A glutamate on a β-strand, with leucine and isoleucine following it along the chain, marks this site on an ABC transporter substrate-binding protein from Comamonadaceae. The binder is a 125-residue nanobody. All structures and binding effects described here are predicted rather than measured.

Target: MTAHQPSKRQWIKGAAATVGTLAVAPQLWAQGSSAAPVRIGYAIARTGPWAAGAQVSQEPNYLLWAEQVNAAGDLSVKGTKRPIELIGYDDRSETETCVRTYEKLMGSDKVDLILPPWGSGANFAIAPLANRFGYPLLAPTALSRKLIDM

Starting nanobody: QVQLQESGGGLVQAGGSLRLSCAASGRTIGDYTVGWFRQAPGKEREFVATILWSLGRTYYTDSVKGRFTISRDNAKNTVYLQMNSLKPDDTAVYYCAATEAIISTGRYSERYEYWGQGTQVTVSS

Computed backbone of the complex, before any changes:
């Protein structure tokens, strides 16, 4: 366990503490009355030389999109309405940090979907990774259509 | 990595006000999304409010909108929860929590890596 991540052991410990539900399943993520969120992960430049470009429009547009979807009554996924939860991280304008973050999001956290980072260099770097994990790399509008058709 | 300590709880009459503080040490609080959660006896922990790290966007659970305000003072490395028009149903242990992630709603406690010890708020009728 461990080791490399608060992986199975840390998850179990955290899950046991947080979930307190080793005897229960339906309340895995909150006071159980709502559908589990669709988790959508990304990395984006919030600091460093590319931050100004990323923060002018792209990340604010991600946040606005999620608010609009959730305000309109969540996504219908296989007939169940689920809210979206965006989970973003600062890649510090560093391609290596961006790549490691997407590896974590897709391989360890196993988010349901991803959104692109800022900049063609970062997108080029993570595209093969997204393909290997089987994640489409789509802008919010295209992602909305894909989720509806799921 | 960051350590959080809540303060400012206590006993207050319905309709009154309290301000909770979440003081951070070890790292700069402005680098984190900070949320407040609460847990009443016998109930699951529930989301109250969140403030995103760099842009200061805030989100609230419906039952506290208009009454509670989350804010951040980077000079004091502290996040506040101003609680006005308190009701008996607000009685709970209040926890602050932090994560490096930017989360769109802040309502899911699983996203938060660092937790304070909690401060009791009791609202008498």
């Amino acid at each position: 366990m461990t080791a490399h991540q608060p992986s199975k052991r840390q998850w179990i410990k955290g899950a046991a503490a947080t979930v307190g539900t080793l005897a229960v399943a339906p309340q895995l993520w909150a006071q159980g009355s709502s559908a589990a969120p669709v988790r959508i992960g990304y990395a984006i430049a919030r600091t460093g030389p590319w931050a100004a470009g990323a923060q002018v429009s792209q990340e604010p547009n991600y946040l606005l999109w999620a608010e609009q979807v959730n305000a309109a009554g969540d996504l219908s996924v296989k007939g169940t309405k689920r809210p979206i939860e965006l989970i973003g991280y600062d890649d510090r304008s560093e391609t290596e940090t961006c790549v490691r973050t997407y590896e974590k999001l897709m391989g360890s956290d196993k988010v349901d979907l991803i959104l692109p980072p800022w900049g063609s260099g970062a997108n080029f770097a993570i595209a093969p990774l997204a393909n290997r994990f089987g994640y489409p790399l789509l802008a919010p509008t295209a992602l909305s259509r894909k989720l509806i058709d799921m | 990595q960051v350590q959080l300590q809540e303060s400012g709880g206590g006993l207050v009459q319905a309709g009154g006000s309290l301000r909770l503080s979440c003081a951070a040490s070890g790292r700069t609080i402005g680098d984190y999304t900070v949320g407040w959660f609460r847990q009443a006896p016998g109930k699951e922990r529930e989301f109250v409010a969140t403030i995103l790290w760099s842009l200061g966007r805030t989100y609230y659970t419906d039952s506290v909108k208009g009454r509670f305000t989350i804010s951040r003072d980077n000079a004091k490395n502290t996040v506040y929860l101003q609680m006005n028009s308190l009701k008996p149903d607000d009685t709970a242990v209040y926890y602050c929590a932090a994560t490096e992630a930017i989360i769109s709603t802040g309502r899911y406690s699983e996203r938060y890596e660092y937790w304070g010890q909690g401060t009791q708020v009791t609202v008498s009728s």

Numbering runs sequentially along each chain, not by an antibody scheme. At the outset, the nanobody's CDR3 lies along the target strand from that glutamate, Glu85, to Tyr89, while CDR2 meets target Arg46 and Leu63. Each step mutates the working design, the best nanobody so far.

## Step 1: Position 102

Ile102 to Tyr replaces a CDR3 side chain resting against target Arg46, Gly88 and Tyr89. Per the model, this probably leaves affinity about unchanged, and it is not kept. In a shifted pose, the ring trades Tyr89 for target Glu59 and Leu63, apparently an even exchange. The main-chain hydrogen bond to Gly88 survives.

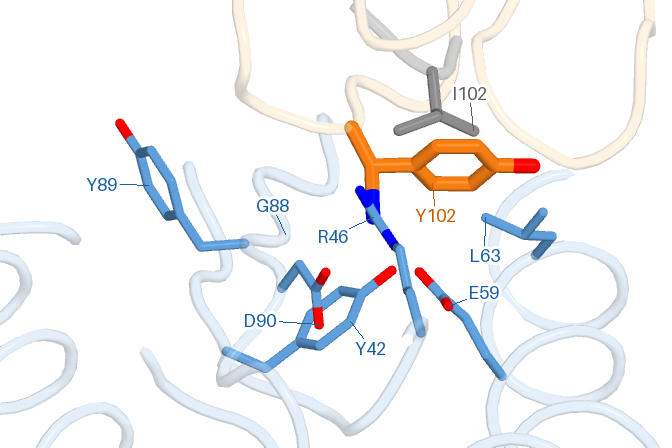
Ile102 (gray) to Tyr (orange), with target residues in blue, including Arg46, Glu59, Leu63 and Gly88. These views use one predicted model apiece and draw its polar contacts as dashes; the description keeps to bonds found in a majority of the models.

## Step 2: Position 110

Glu110 to Phe alters a CDR3 residue with no lasting target contact. With this mutation, the complex is expected to be less stable, so glutamate stays. No reliable pose emerges, and contacts cannot explain the loss.

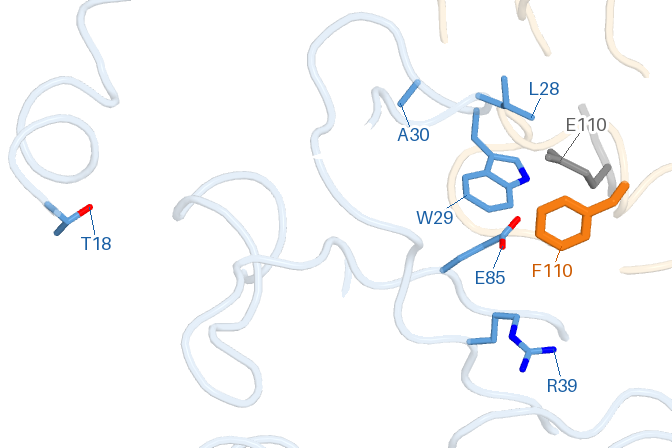
Glu110 to Phe, with target Trp29, Arg39 and Glu85.

## Step 3: Position 54

Ser54 to Asp adds a charge where CDR2 grazes target Arg46. With aspartate in place, the modelled binder appears to match the working design, which stands. The acid finds no steady partner, despite the nearby arginine.

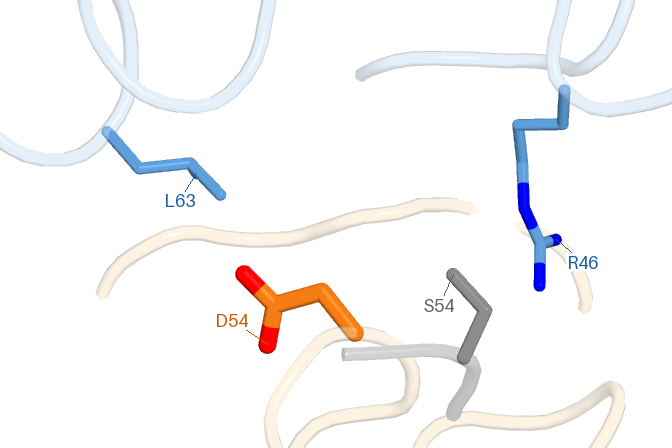
Ser54 to Asp, with target Arg46 and Leu63.

## Step 4: Position 102

Ile102 to Leu moves the branch point of the side chain lying on target Arg46, Gly88 and Tyr89. Predicted binding is better than that of the working design, and leucine is adopted.

It keeps the main-chain bond to Gly88 but leans on the target helix at Glu59 and Leu63. Binder Leu52 also reaches Leu63, while binder Asp31 and Ser54 gain hydrogen bonds to target Arg46 and Glu59, respectively. Since tyrosine reaches the same helix without benefit, leucine's shape probably matters, perhaps by letting neighbouring loops settle.

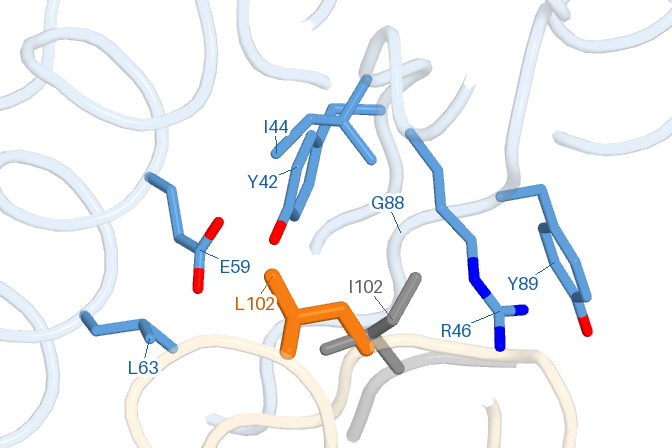
Ile102 to Leu, with target Glu59, Leu63 and Gly88.

## Step 5: Positions 53, 57, 103 and 108

Trp53 to Ile, Arg57 to Lys, Ile103 to Phe and Tyr108 to Arg come together. On the target, the tryptophan touches Arg46, the arginine Leu63 and Glu67, the isoleucine Ile87, and the tyrosine Pro37 and Glu85. Checked in silico, the set looks like a downgrade and is dropped.

Binder Arg108 forms a salt bridge with Glu85, but the pose moves and the hydrogen bonds gained in step 4 disappear. No single mutation can be blamed.

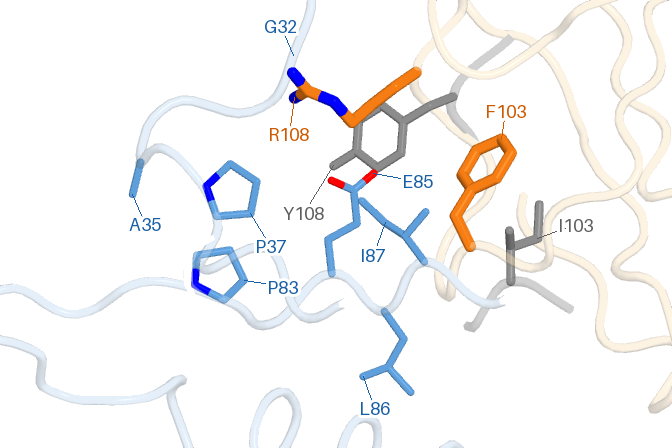
Tyr108 to Arg and Ile103 to Phe, with target Pro37, Glu85 and Ile87.

## Step 6: Position 105

Thr105 to Arg lengthens a residue that only brushes target Asn70, Ile84 and Glu85. The model suggests that this lowers affinity, so threonine remains. Arginine lies against target Pro83 and Glu85 without a salt bridge. Binder Asp31 and Ser54 again lose their hydrogen bonds, which may outweigh the added packing.

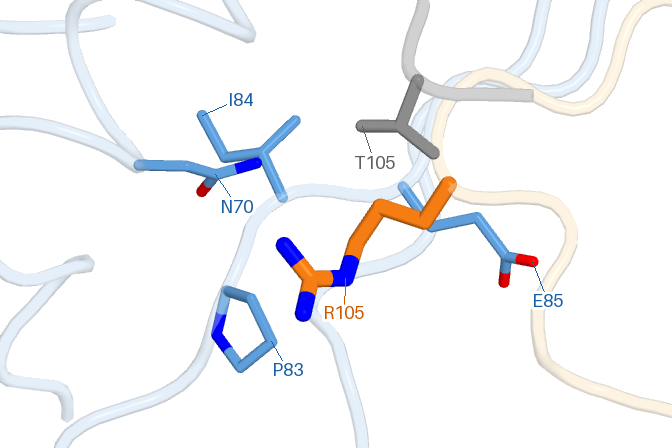
Thr105 to Arg, with target Pro83 and Glu85.

## Step 7: Positions 54, 107 and 108

Ser54 to Tyr, Arg107 to Met and Tyr108 to Asn replace, respectively, a hydrogen bond to target Glu59, a glancing contact with Ser33, and packing against Pro37 and Glu85. Should the binder acquire all three, the complex is predicted to be far less stable, and none is kept. Without a dependable pose, the cause remains open.

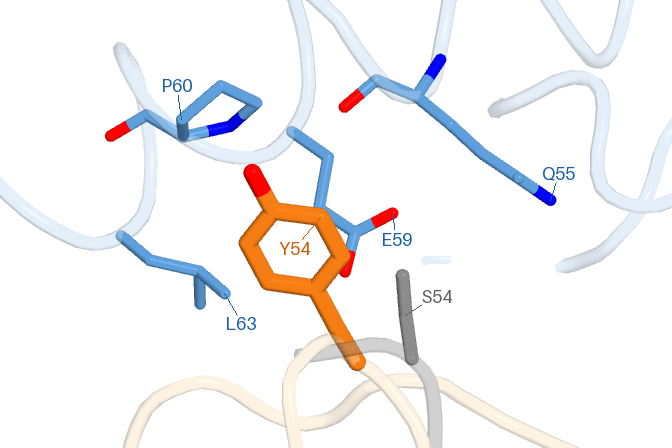
Ser54 to Tyr, laid onto the earlier pose, with target Gln55, Glu59, Pro60 and Leu63.

## Step 8: Position 100

Glu100 to Asp shortens a residue whose backbone hydrogen-bonds to target Arg46. So modified, the binder appears to equal the working design in computed affinity, and glutamate is retained. Aspartate merely skims target Tyr89, suggesting that the lost bond contributes little here.

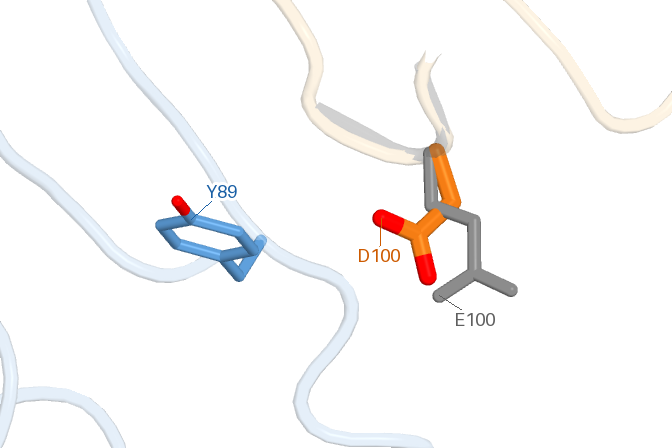
Glu100 to Asp near target Tyr89, with the old binder laid onto the new pose.

## Step 9: Positions 54, 55 and 111

Ser54 to Arg and Leu55 to Tyr accompany Arg111 to Phe. The serine bonds to target Glu59, and the leucine covers Glu59 and Pro60. The outgoing arginine pairs with target Glu85 and touches Ile87, but sits near the like charge of Arg39. Predicted binding is far better than before, and this becomes the working design.

In a shifted pose, binder Arg54 hydrogen-bonds to target Gln55 and lies against Arg46 despite their shared charge. Binder Tyr55 bonds to Glu59 and extends its packing to Leu63. Binder Phe111 spreads over target Pro37, Arg39, Glu85 and Ile87, while binder Ser104 and Thr105 gain hydrogen bonds to Glu85. Broader packing and relief of repulsion at Arg39 plausibly help, but the contributions cannot be separated.

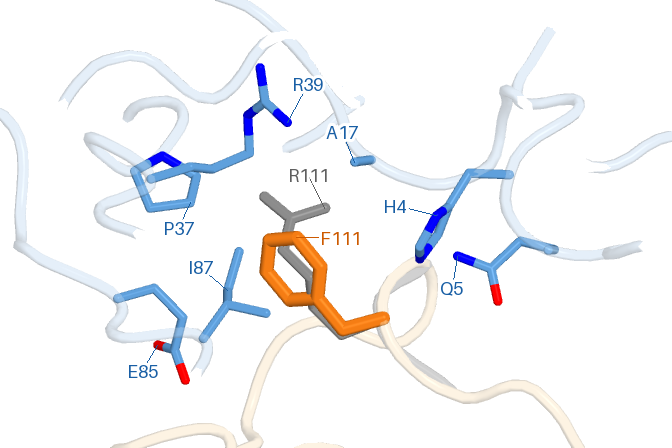
Arg111 to Phe among target Pro37, Arg39, Glu85 and Ile87, with the old binder laid onto the new pose.

## Step 10: Position 55

Tyr55 to Lys removes the ring that bonds to target Glu59 and covers Pro60 and Leu63. Per the model, affinity probably falls steeply, so tyrosine stays. Lysine makes no lasting contact, the pose shifts, and binder Arg54 and Arg57 lose packing. A complementary charge seems a poor substitute for a ring that both packs and hydrogen-bonds.

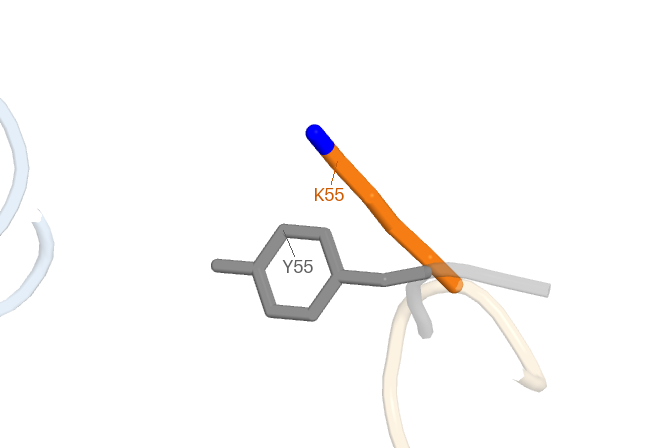
Tyr55 to Lys, with the old binder laid onto the new pose and no target residue near enough to draw.

## Step 11: Positions 55, 100, 106 and 108

Tyr55 to Ile joins Glu100 to Asp, Gly106 to Arg and Tyr108 to Asp. Binder Tyr55 holds the target helix, Glu100 now lacks a steady partner, the Gly106 backbone bonds to target Glu85, and Tyr108 covers Pro37 and Glu85. Given these mutations, the complex is expected to be much less stable, and they are discarded. No trustworthy pose results; losing both rings and placing an acid near Glu85 are possible causes.

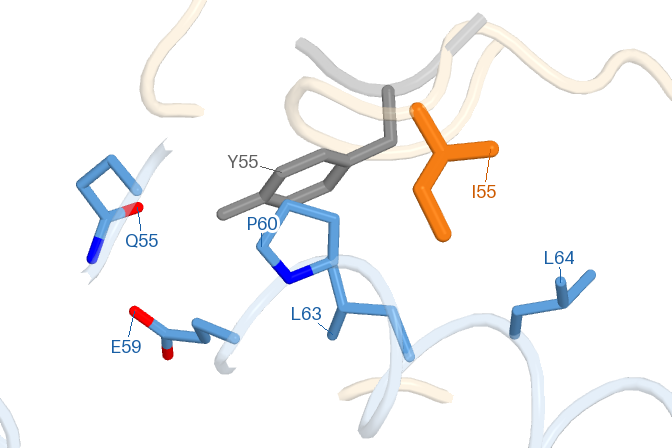
Tyr55 to Ile, with target Glu59, Pro60 and Leu63.

## Step 12: Position 102

Leu102 to Asp puts a charge on the residue that touches target Leu63 and pairs its backbone with Gly88. With aspartate in place, the modelled binder falls far short of the working design, which keeps leucine. The pose is uncertain, but burying a carboxylate beside Leu63 and near target Glu59 would probably be costly.

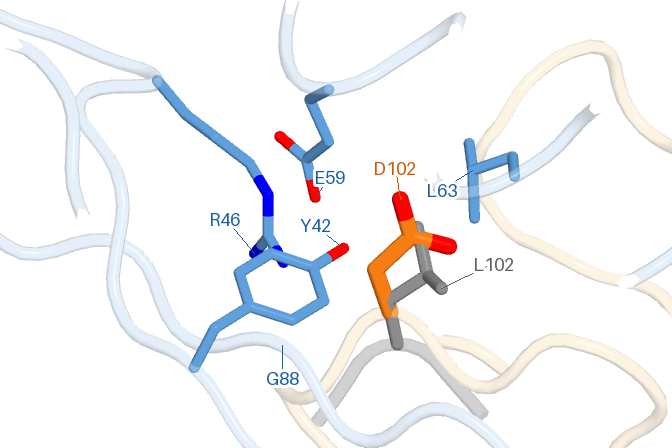
Leu102 to Asp, with target Glu59, Leu63 and Gly88.

## Step 13: Position 103

Ile103 to Leu reshapes a side chain lying across target Glu85 and Ile87. Computed binding is better than that of the working design, and the mutation is carried forward. Leucine retains only Ile87, but the pose adjusts and binder Ser104 gains a hydrogen bond to Glu85. The benefit may come from how the loop seats on the strand.

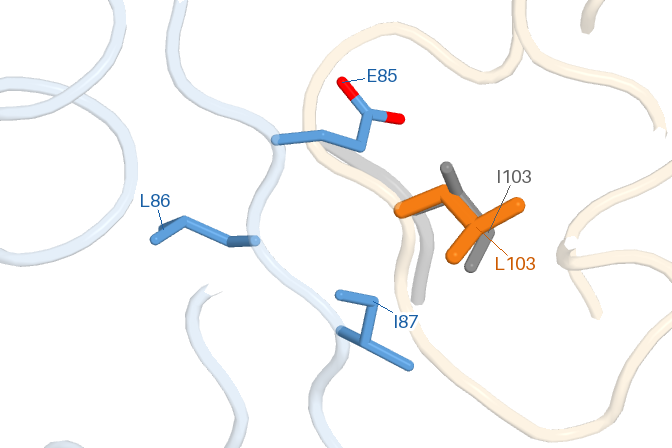
Ile103 to Leu, with target Glu85, Leu86 and Ile87.

## Step 14: Positions 102, 103, 108 and 113

Leu102 to Asp, Leu103 to Phe, Tyr108 to Leu and Glu113 to Asp all fall in CDR3. On the target, the first position touches Glu59 and Leu63, the second Ile87, the third Pro37 and Glu85, and the last, faintly, Tyr89. In silico, this looks like a large downgrade and is rejected.

Binder Asp102 keeps its backbone bond but sits near the like charge of Glu59, from which binder Tyr55 disengages. Repulsion would agree with step 12, although the other mutations may contribute.

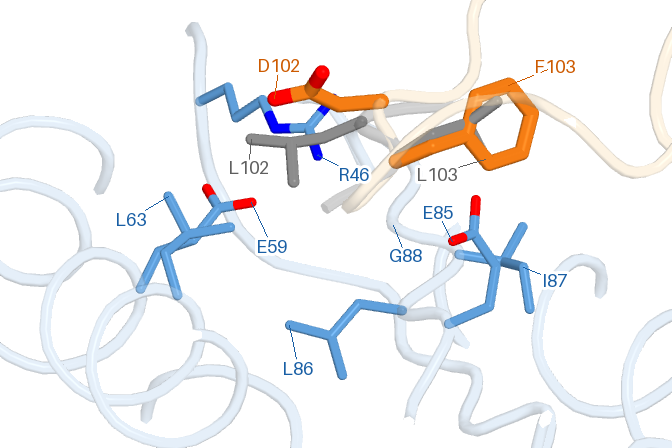
Leu102 to Asp and Leu103 to Phe, with target Glu59, Leu63 and Ile87.

## Step 15: Positions 53, 59, 105 and 108

Trp53 to Leu and Tyr59 to Arg alter residues without steady contacts. Alongside them, Thr105 to Arg replaces a hydrogen-bond partner of target Glu85, and Tyr108 to Pro removes the ring on Pro37 and Glu85. Per the model, the combination probably boosts affinity, and it is adopted.

Binder Arg59 and Arg105 form salt bridges with target Glu67 and Glu85, respectively. Binder Pro108 touches Glu85, and Leu53 stays free. The ion pairs may outweigh packing lost by binder Tyr55 and Leu102 as the pose moves. Arg105 alone is unfavourable in step 6, so its value may depend on its surroundings.

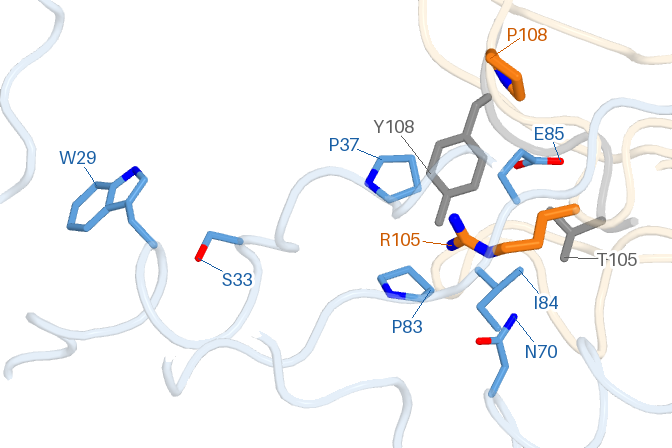
Thr105 to Arg and Tyr108 to Pro, with target Pro37, Pro83 and Glu85.

## Step 16: Positions 52, 54, 59 and 105

Leu52 to Gly removes a side chain on target Leu63. With it, Arg54 to Ser, Arg59 to Tyr and Arg105 to Thr revert the partners of target Arg46 and Gln55, of Glu67, and of Pro83 and Glu85. Assuming these changes, the predicted complex is far less stable, and the working design stands.

Binder positions 52 and 54 lose contact, the salt bridges from 59 and 105 vanish, and Tyr55 loses its hydrogen bonds. CDR2 seems to loosen as a whole, though no mutation is isolated.

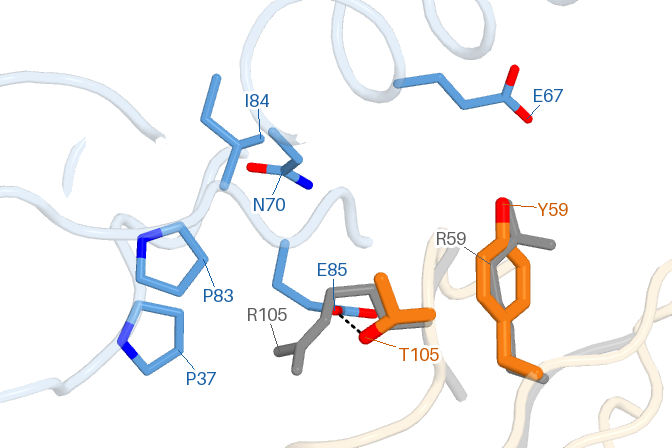
Arg105 to Thr and Arg59 to Tyr, with target Glu67, Pro83 and Glu85.

## What the site favours

The best design is that of step 15, which includes the mutations from steps 4, 9 and 13. It is predicted to bind far better than the starting nanobody, with a confidently modelled interface.

Final nanobody: QVQLQESGGGLVQAGGSLRLSCAASGRTIGDYTVGWFRQAPGKEREFVATILLRYGRTRYTDSVKGRFTISRDNAKNTVYLQMNSLKPDDTAVYYCAATEALLSRGRPSEFYEYWGQGTQVTVSS

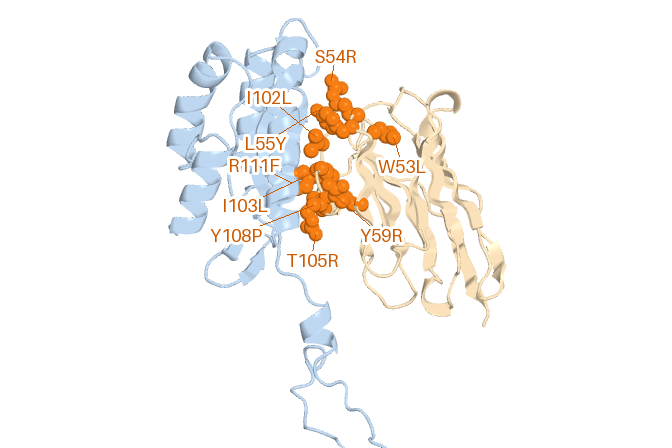
The final complex, with the target pale blue, the binder pale orange and side chains that differ from the start as orange spheres.

Along the strand, the predictions favour backbone pairing of binder residues 102 and 104 with target Gly88 and Leu86, and leucine over isoleucine at 102 and 103. In the best combination, binder residues 104 to 106 surround target Glu85 with hydrogen bonds and a salt bridge, while an uncharged ring at 111 covers target Ile87.

On the helical side, they favour binder Tyr55, which both packs and hydrogen-bonds. It is supported by Leu52 against target Leu63, Arg54 at target Gln55 and Arg46, and arginines at 57 and 59 facing target Glu67.

They disfavour aspartate at binder position 102, lysine at 55 and phenylalanine at 110. An opposite charge near a target acid is not enough: added positive residues appear in improved designs only where they also pack and form specific polar bonds.